The target is a glutathione S-transferase domain-containing protein from Bacillota.

Target sequence: MTKLELFYKDVCPYCQKVFRFIDKYNLRDKITFTNISSNPADKDRLIEVGGSVQVPCLFIDDKPMYESSDIIEYLKNNLVK

Starting antibody Fv: VH: QVQLVQSGAEVKKPGSSVKVSCKASGGTSIGKIISWVRQAPGQGLEWMGWINIKVGNTNYAQKFQGRVIITADESSNTAYMELNSLKSEDTAVYYCAKSELFRSPDDDDDDFYVPAIWGQGTMVTVSS VL: DIVLTQTPLSLPVSLGDQASISCRSSQSLLNDNGNTYLHWYLQKPGQSPKLLIYKVSNRFSGVPDRFSGSGSGTDFTLKISRVEAEDLGVYFCSQGFPARRTTFGAGTKLELK

Computed backbone of the complex, before any changes:
Amino acid sequence: MTKLELFYKDVCPYCQKVFRFIDKYNLRDKITFTNISSNPADKDRLIEVGGSVQVPCLFIDDKPMYESSDIIEYLKNNLVK
Amino acid sequence: QVQLVQSGAEVKKPGSSVKVSCKASGGTSIGKIISWVRQAPGQGLEWMGWINIKVGNTNYAQKFQGRVIITADESSNTAYMELNSLKSEDTAVYYCAKSELFRSPDDDDDDFYVPAIWGQGTMVTVSS
Amino acid sequence: DIVLTQTPLSLPVSLGDQASISCRSSQSLLNDNGNTYLHWYLQKPGQSPKLLIYKVSNRFSGVPDRFSGSGSGTDFTLKISRVEAEDLGVYFCSQGFPARRTTFGAGTKLELK
Repeated sequence: MTKLELFYKDVCPYCQKVFRFIDKYNLRDKITFTNISSNPADKDRLIEVGGSVQVPCLFIDDKPMYESSDIIEYLKNNLVK
Repeated sequence: QVQLVQSGAEVKKPGSSVKVSCKASGGTSIGKIISWVRQAPGQGLEWMGWINIKVGNTNYAQKFQGRVIITADESSNTAYMELNSLKSEDTAVYYCAKSELFRSPDDDDDDFYVPAIWGQGTMVTVSS
Repeated sequence: DIVLTQTPLSLPVSLGDQASISCRSSQSLLNDNGNTYLHWYLQKPGQSPKLLIYKVSNRFSGVPDRFSGSGSGTDFTLKISRVEAEDLGVYFCSQGFPARRTTFGAGTKLELK
């Protein structure tokens, strides 16, 4: 099973864009959500593994994908079909 | 103070492979993200790929997918780039570049890595 | 992949001139977070590239303030207010961001008339 972890923060319009897509297609139970505003260790992990603190960022089996449009395209093609 | 020292020049035959090393000197770490960039004689810079050393993730340029292998040995403070199935058009100077983490002075939420420290380059010549 | 087109490819100058180098991207470089990860490098003859400007307009440590970068979206400019001999070489724009493929422009050679 592909492991999906979506990094986000409070007050993030492009994170909300991804959330709206996830909610539209009922994908919440397939994705772990990680808020970097509430946990410094998760922010540090995003930087170390992803290479940037930018959110939204989707880890796909621990590999980073940035940019909301790319993330939505991935979810659409792989989880919605 | 941080220096990246690359292995010496190599002359190779078509169809063979080359493995270039890149070692941090001066008692400093090779870092977390190392990129490899090449430059054919008289030409511009061509990005080949990078490795996140701590995680082992790689990302390769499409042109080199299947021919390039980027690895690192954190214990020896060394990164490597191996290019297989060499052709004459692979004749180039090969650079390693260490990315530095920059924290934006005006935005605490804009930490990112960018290549900043470059090795001296390694000339690889592919000829019959 | 994102194509970066630099103009001019050769820029002859006299010392003391103002110089301007253009970089145009095949698509917008504006990221979700509002930042643009376009960078400038200088490669002096016989040397490795050196980082000059990161994120459009930020000078790297030790880079003189006669260098300035600007632009947004697809159009970017590097300016040198008064060219000095140490500024001669080839200038490359680059776009790159973690998890994304990096690309370079073809270079602009800044040379004496």

All structures and binding outcomes described here come from computation, not measurement.

The first variant is L:Asn33Glu in CDR-L1 (H: and L: mark the heavy and light chains, each numbered sequentially, and target residues have no prefix). Predicted binding is weaker. The asparagine rests against Gln54 and hydrogen-bonds to it. The glutamate variant cannot be placed reliably on the target, so the cause is uncertain.

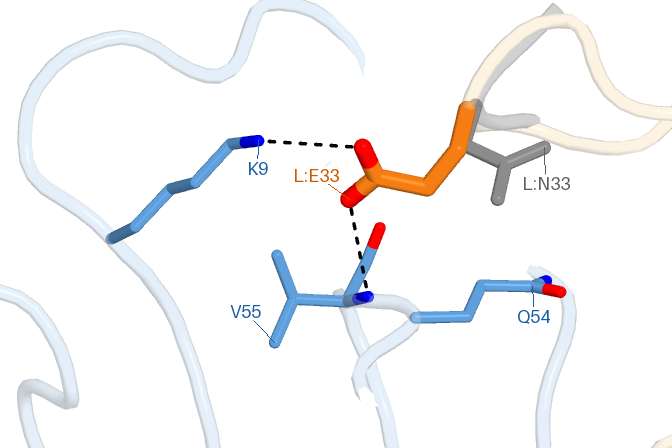
L:Asn33Glu near Lys9, Gln54 and Val55, with the old side chain gray, the new one orange and target residues blue. The close-ups each come from a single predicted structure, whose polar contacts are dashed; some don't hold up in repeat predictions, and the text doesn't count them.

Pairing H:Leu101Trp in CDR-H3 with L:Tyr37Gln in CDR-L1 also scores below the starting design. The original residues only graze the target, the leucine at Ile47 and the tyrosine at Gln54. Again there is no trustworthy model of the complex, and neither substitution can be singled out.

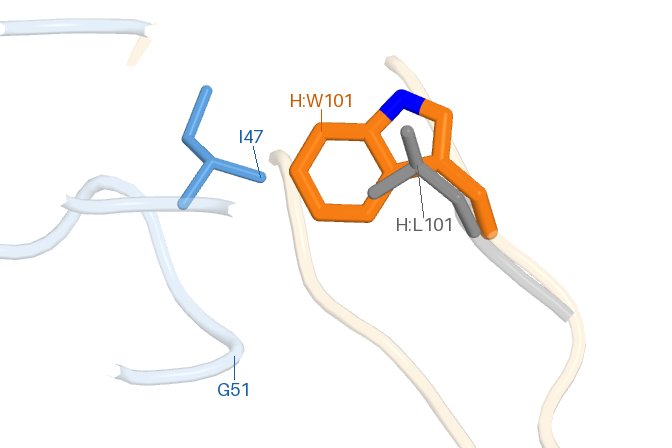
H:Leu101Trp beside Ile47 and Gly51.

L:Arg100Lys, in CDR-L3, is predicted to stabilize the complex. The arginine has no lasting contact with the target, whereas the lysine forms a salt bridge with Asp70. Both are positive, so the gain probably comes from how the shorter side chain places its charge. This becomes the best design so far.

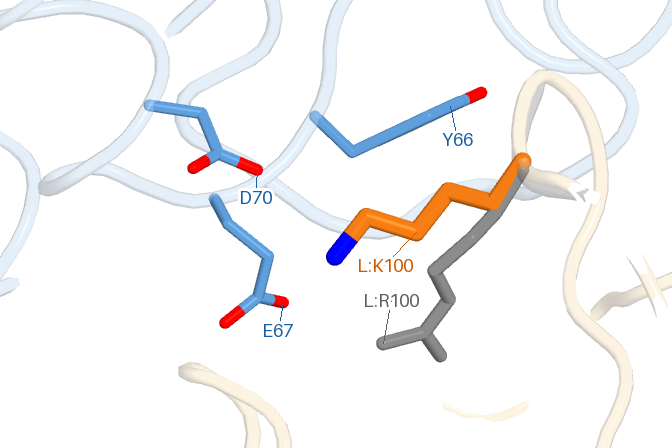
L:Arg100Lys with Tyr66, Glu67 and Asp70.

On that background come H:Lys32His, H:Asp111Arg, L:Asn33Glu and L:Ala99Val, and predicted affinity is much higher. In CDR-H1, H:His32 trades the lysine's salt bridge with Glu48 for a hydrogen bond to that residue's backbone. In CDR-H3, H:Arg111 keeps the packing on Ile47 and the main-chain bond with Val53, and pairs with Asp44, although it lies near the like-charged Lys43. L:Glu33 gives up the hydrogen bond to Gln54 but packs on Val55 and forms a salt bridge with Lys9, which H:Asp109 releases. L:Val99 stays on Tyr66 while shifting from Pro64 to Gln54 and Glu67.

The new charge pairs plausibly help, but the credit cannot be divided. L:Asn33Glu scores poorly alone, so either its effect depends on context or the others outweigh it. All four are carried forward.

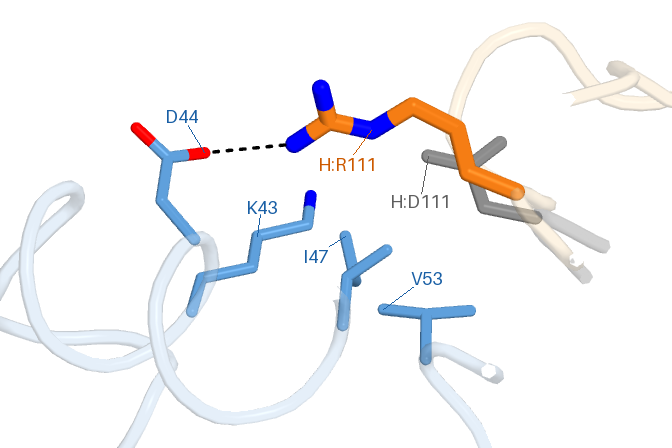
H:Asp111Arg among Lys43, Asp44, Ile47 and Val53.

With H:His32Leu and H:Asn52Ser, the antibody is predicted to bind much more weakly than the best design so far. Leucine still lies against Glu48, but its side chain cannot hydrogen-bond to the backbone there. In CDR-H2, the shorter serine keeps the asparagine's bond to the Glu48 backbone and merely packs on Val49. A new salt bridge from H:Lys54 to Glu48 appears not to compensate, suggesting that this patch favors recognition of its main chain.

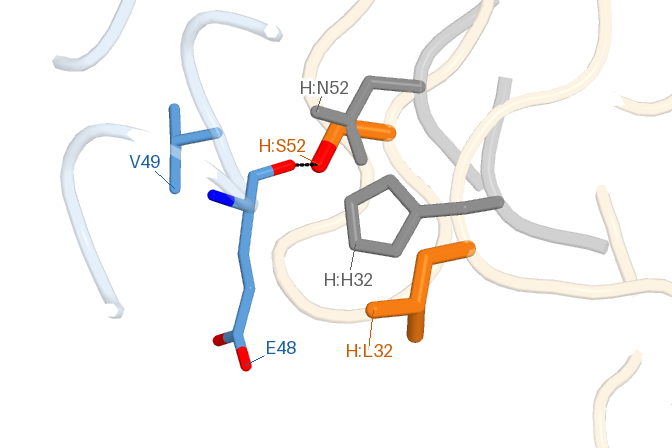
H:Asn52Ser and H:His32Leu next to Glu48 and Val49.

L:Asp32Asn, in CDR-L1, lowers predicted affinity sharply. The aspartate sits among Tyr14, Gln54, Pro56 and Glu67 and hydrogen-bonds to the backbone and side chain of Ser68. Asparagine removes the like-charge encounter with Glu67, but bonds to Glu67 and Ser69 instead of Ser68, and heavy-chain hydrogen bonds are lost too. The grip on Ser68 seems worth more than any repulsion it brings.

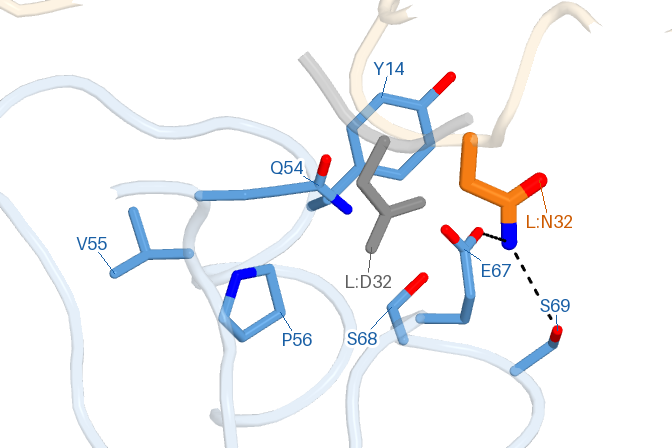
L:Asp32Asn with Tyr14, Gln54, Glu67, Ser68 and Ser69.

The variant carrying H:Ile33Thr in CDR-H1 and L:Phe60Val in CDR-L2 is predicted to bind more tightly. Direct contacts do not explain this: the isoleucine only brushes Gly51, and neither new residue steadily touches the target. Elsewhere, H:Tyr113 gains packing and a hydrogen bond with Glu48 and L:Asp32 settles against Ser68, while H:Asn57 and H:Thr58 lose bonds to Asp62 and Lys63. The effect may be an indirect adjustment of the loops. Both substitutions join the best design so far.

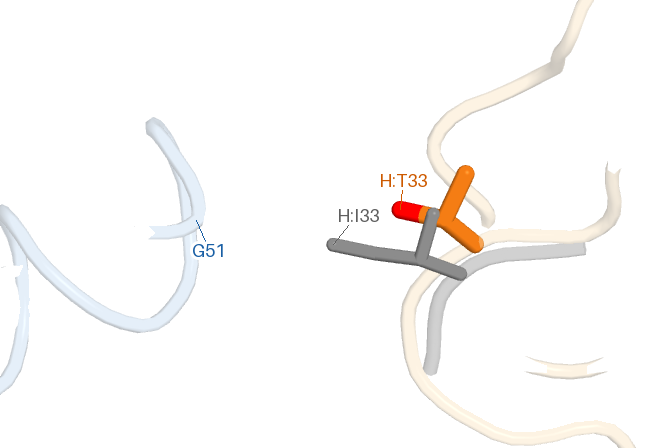
H:Ile33Thr near Gly51.

Combining L:Asp32Arg with L:Tyr37Leu is predicted to destabilize the complex greatly. Arginine might seem a natural partner for Glu67, yet it only lies against Tyr14, and the bonds to Ser68 disappear. By now L:Tyr37 hydrogen-bonds to Ser52 and Gln54, which leucine cannot do. Either loss of polar contacts could contribute.

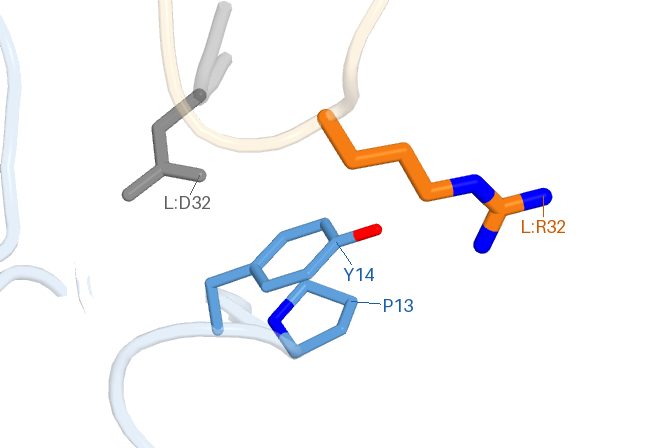
L:Asp32Arg by Pro13 and Tyr14, with the old binder laid onto the new pose.

L:Asp32Ala on its own scores far below the best design so far. Alanine stays against Tyr14 but has nothing with which to hydrogen-bond to Ser68. Its neighbor L:Glu33 also loses the Lys9 salt bridge and a bond to the Val55 backbone, so the aspartate may help position this part of the loop.

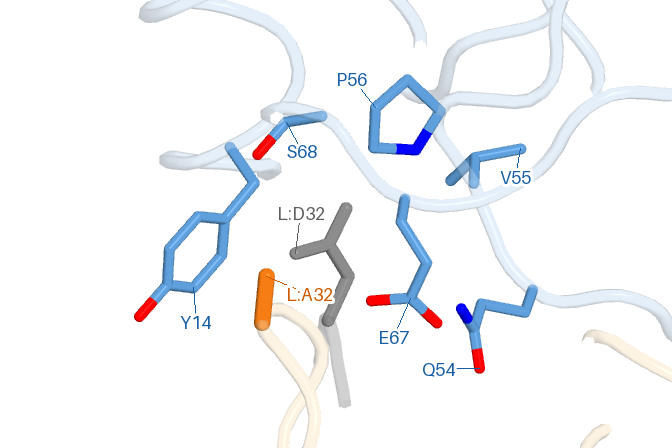
L:Asp32Ala with Tyr14, Gln54, Val55, Pro56, Glu67 and Ser68.

In CDR-H3, H:Asp110Phe together with H:Tyr113His gives weaker predicted binding. Phenylalanine packs on Val53, which the aspartate hardly reaches. Histidine preserves the packing and main-chain bond at Gly51 but loses the tyrosine's contacts with Ile47 and Glu48. The added hydrophobic contact probably fails to repay what the smaller ring gives up, though the effects are not separated.

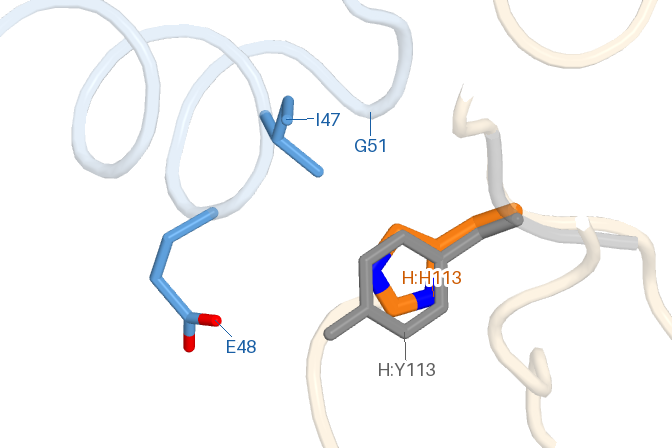
H:Tyr113His beside Ile47, Glu48 and Gly51.

Next are H:Arg111Val and L:Lys100Leu, for which predicted affinity is much lower. Valine retains the Ile47 packing and the main-chain bond with Val53, but cannot pair with Asp44. L:Lys100, which in this background rests on Glu67 rather than bridging to Asp70, gives way to a leucine that just skims Gly50. Removing positive charge from beside acidic residues is a likely cost.

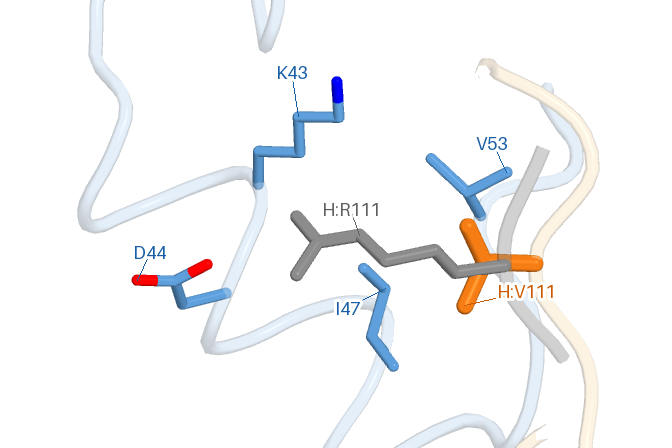
H:Arg111Val among Lys43, Asp44, Ile47 and Val53.

The L:Asp32Ser variant is predicted to bind far more weakly. Serine packs on Tyr14 and bonds through its own backbone to Tyr14 and Glu67, but leaves Ser68 unengaged. A small hydroxyl apparently cannot stand in for the carboxylate.

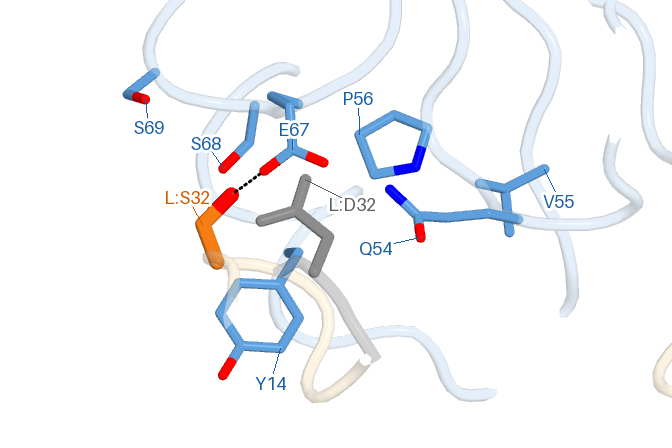
L:Asp32Ser with Tyr14, Gln54, Glu67, Ser68 and Ser69.

H:Asp110Ser plus L:Asn35Asp makes predicted binding much weaker. At the heavy-chain position, both residues have only a glancing contact with Val53. The clearer change is in CDR-L1, where the asparagine's hydrogen bond to Gln54 is lost. Aspartate lacks the amide donor and adds negative charge near L:Asp32 and L:Glu33, which may unsettle the loop, although the serine could share responsibility.

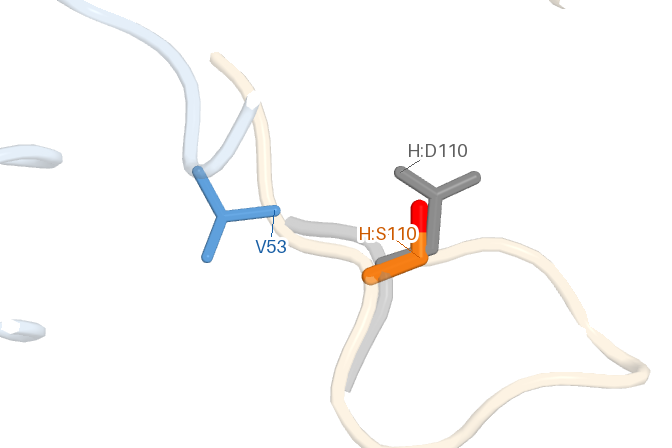
H:Asp110Ser next to Val53.

L:Asp32Asn returns, now in the design containing H:Thr33 and L:Val60, and scores far below it. As before, the amide bonds to Ser69 and abandons Ser68. Since asparagine is nearly the same size as aspartate, the repeated result points to the carboxylate's charge and hydrogen-bond acceptors more than its shape.

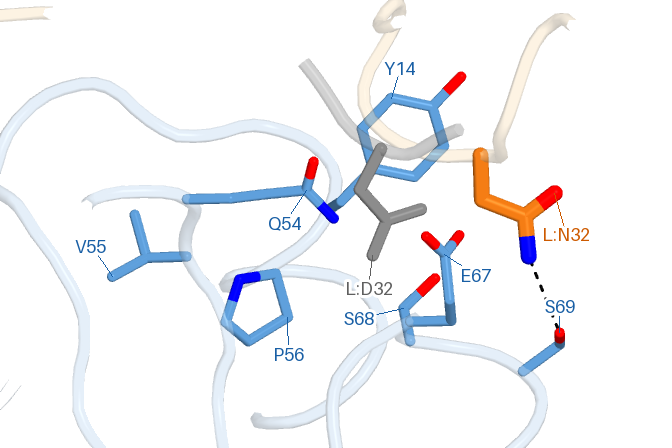
L:Asp32Asn among Tyr14, Val55, Glu67, Ser68 and Ser69.

A variant combining H:His32Lys, H:Tyr113Ile, L:Asp32Ser and L:Val99Gly has much lower predicted affinity. The restored lysine scarcely meets Glu48, and isoleucine holds Gly51 but not Ile47 or Glu48. Serine again misses Ser68, and glycine has no side chain to lay on Tyr66. The salt bridges to Asp44 and Lys9 also go. L:Asp32Ser is very costly even alone, so little can be concluded about the others.

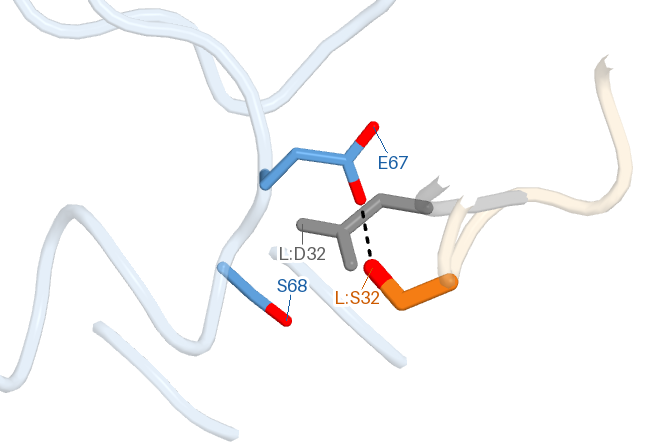
L:Asp32Ser by Glu67 and Ser68, with the old binder superimposed on the new pose.

Together, H:Arg111Asn and H:Tyr113Thr are predicted to destabilize the complex severely. The main-chain bonds with Val53 and Gly51 survive, and threonine adds a side-chain bond to the Gly51 backbone. Gone are the Asp44 salt bridge and the tyrosine's hold on Ile47 and Glu48, along with CDR-H2 contacts at Val49. Backbone pairing alone seems insufficient for this stretch of CDR-H3.

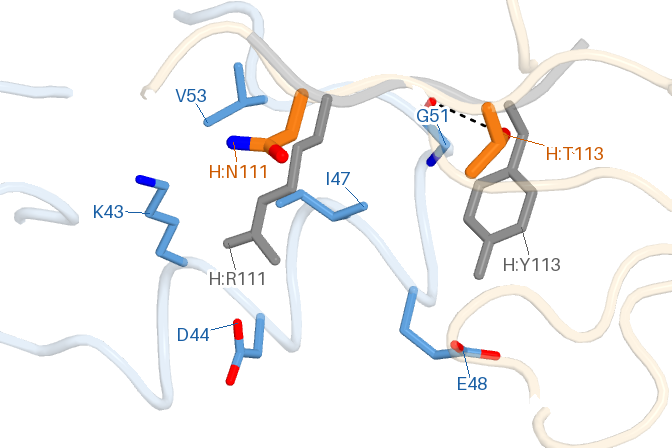
H:Arg111Asn and H:Tyr113Thr with Lys43, Asp44, Ile47, Glu48, Gly51 and Val53.

With H:Asp109Leu, H:Arg111Ala, H:Tyr113Gln and L:Tyr37Val, predicted binding is far weaker. Leucine forfeits the salt bridge with Lys43, while alanine keeps only the Ile47 packing. Glutamine finds hydrogen bonds to the backbone of Ile47 and Glu48 but does not cover them as the ring does, and valine loses the bonds to Ser52 and Gln54. The drop probably reflects several of these losses together.

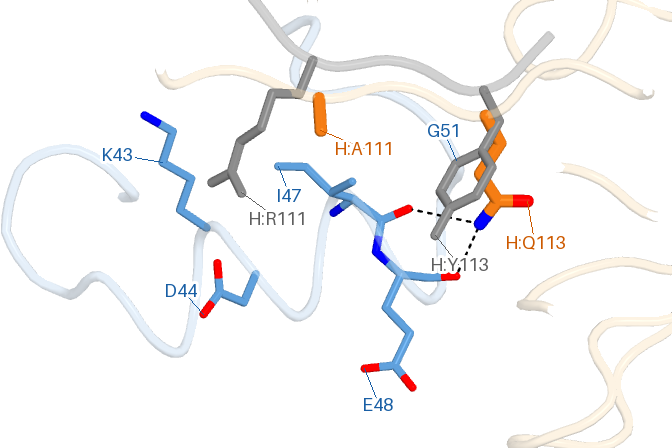
H:Tyr113Gln and H:Arg111Ala with Lys43, Asp44, Ile47, Glu48 and Gly51.

The best design overall therefore carries H:Lys32His, H:Ile33Thr, H:Asp111Arg, L:Asn33Glu, L:Phe60Val, L:Ala99Val and L:Arg100Lys. It is predicted to bind much more tightly than the starting antibody, and its interface is modelled with confidence.

Final sequence: VH: QVQLVQSGAEVKKPGSSVKVSCKASGGTSIGHTISWVRQAPGQGLEWMGWINIKVGNTNYAQKFQGRVIITADESSNTAYMELNSLKSEDTAVYYCAKSELFRSPDDDDDRFYVPAIWGQGTMVTVSS VL: DIVLTQTPLSLPVSLGDQASISCRSSQSLLNDEGNTYLHWYLQKPGQSPKLLIYKVSNRVSGVPDRFSGSGSGTDFTLKISRVEAEDLGVYFCSQGFPVKRTTFGAGTKLELK

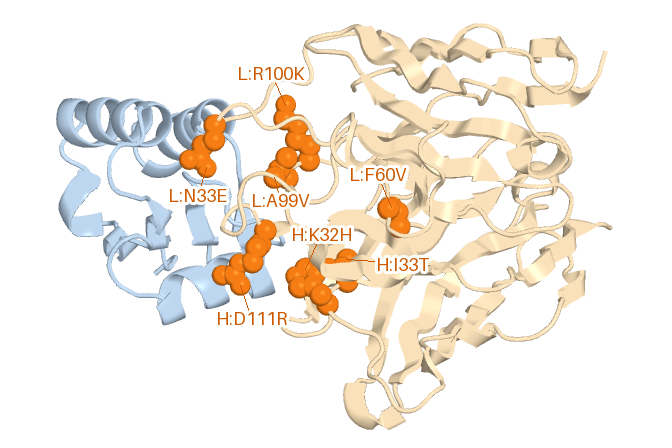
The whole final complex, with the target pale blue, the binder pale orange and side chains that differ from the start as orange spheres.

Against this target, the predictions most clearly favor L:Asp32, with its carboxylate hydrogen-bonded to Ser68. Despite the nearby Glu67, asparagine, alanine and serine each score far lower there, as does a variant containing arginine. Around it, the favored design offers hydrogen-bonding side chains to Gln54 and Ser52 through L:Asn35 and L:Tyr37, a small hydrophobic group to Tyr66 through L:Val99, and L:Lys100 to the acidic Glu67 and Asp70 region. L:Glu33 pairs with Lys9, but is favored only in company with other substitutions.

On the heavy chain, where the evidence comes from combined substitutions, the predictions favor complementary charges, with H:Asp109 facing Lys43 and H:Arg111 facing Asp44. They also favor the large, polar aromatic H:Tyr113 over Ile47 and Glu48, and hydrogen-bond donors such as H:His32 and H:Asn52 for the backbone of Glu48 and Val49. The thing to avoid is exchanging these charged and polar side chains for shorter or purely hydrophobic ones, even when the main-chain bonds to Gly51 and Val53 remain intact.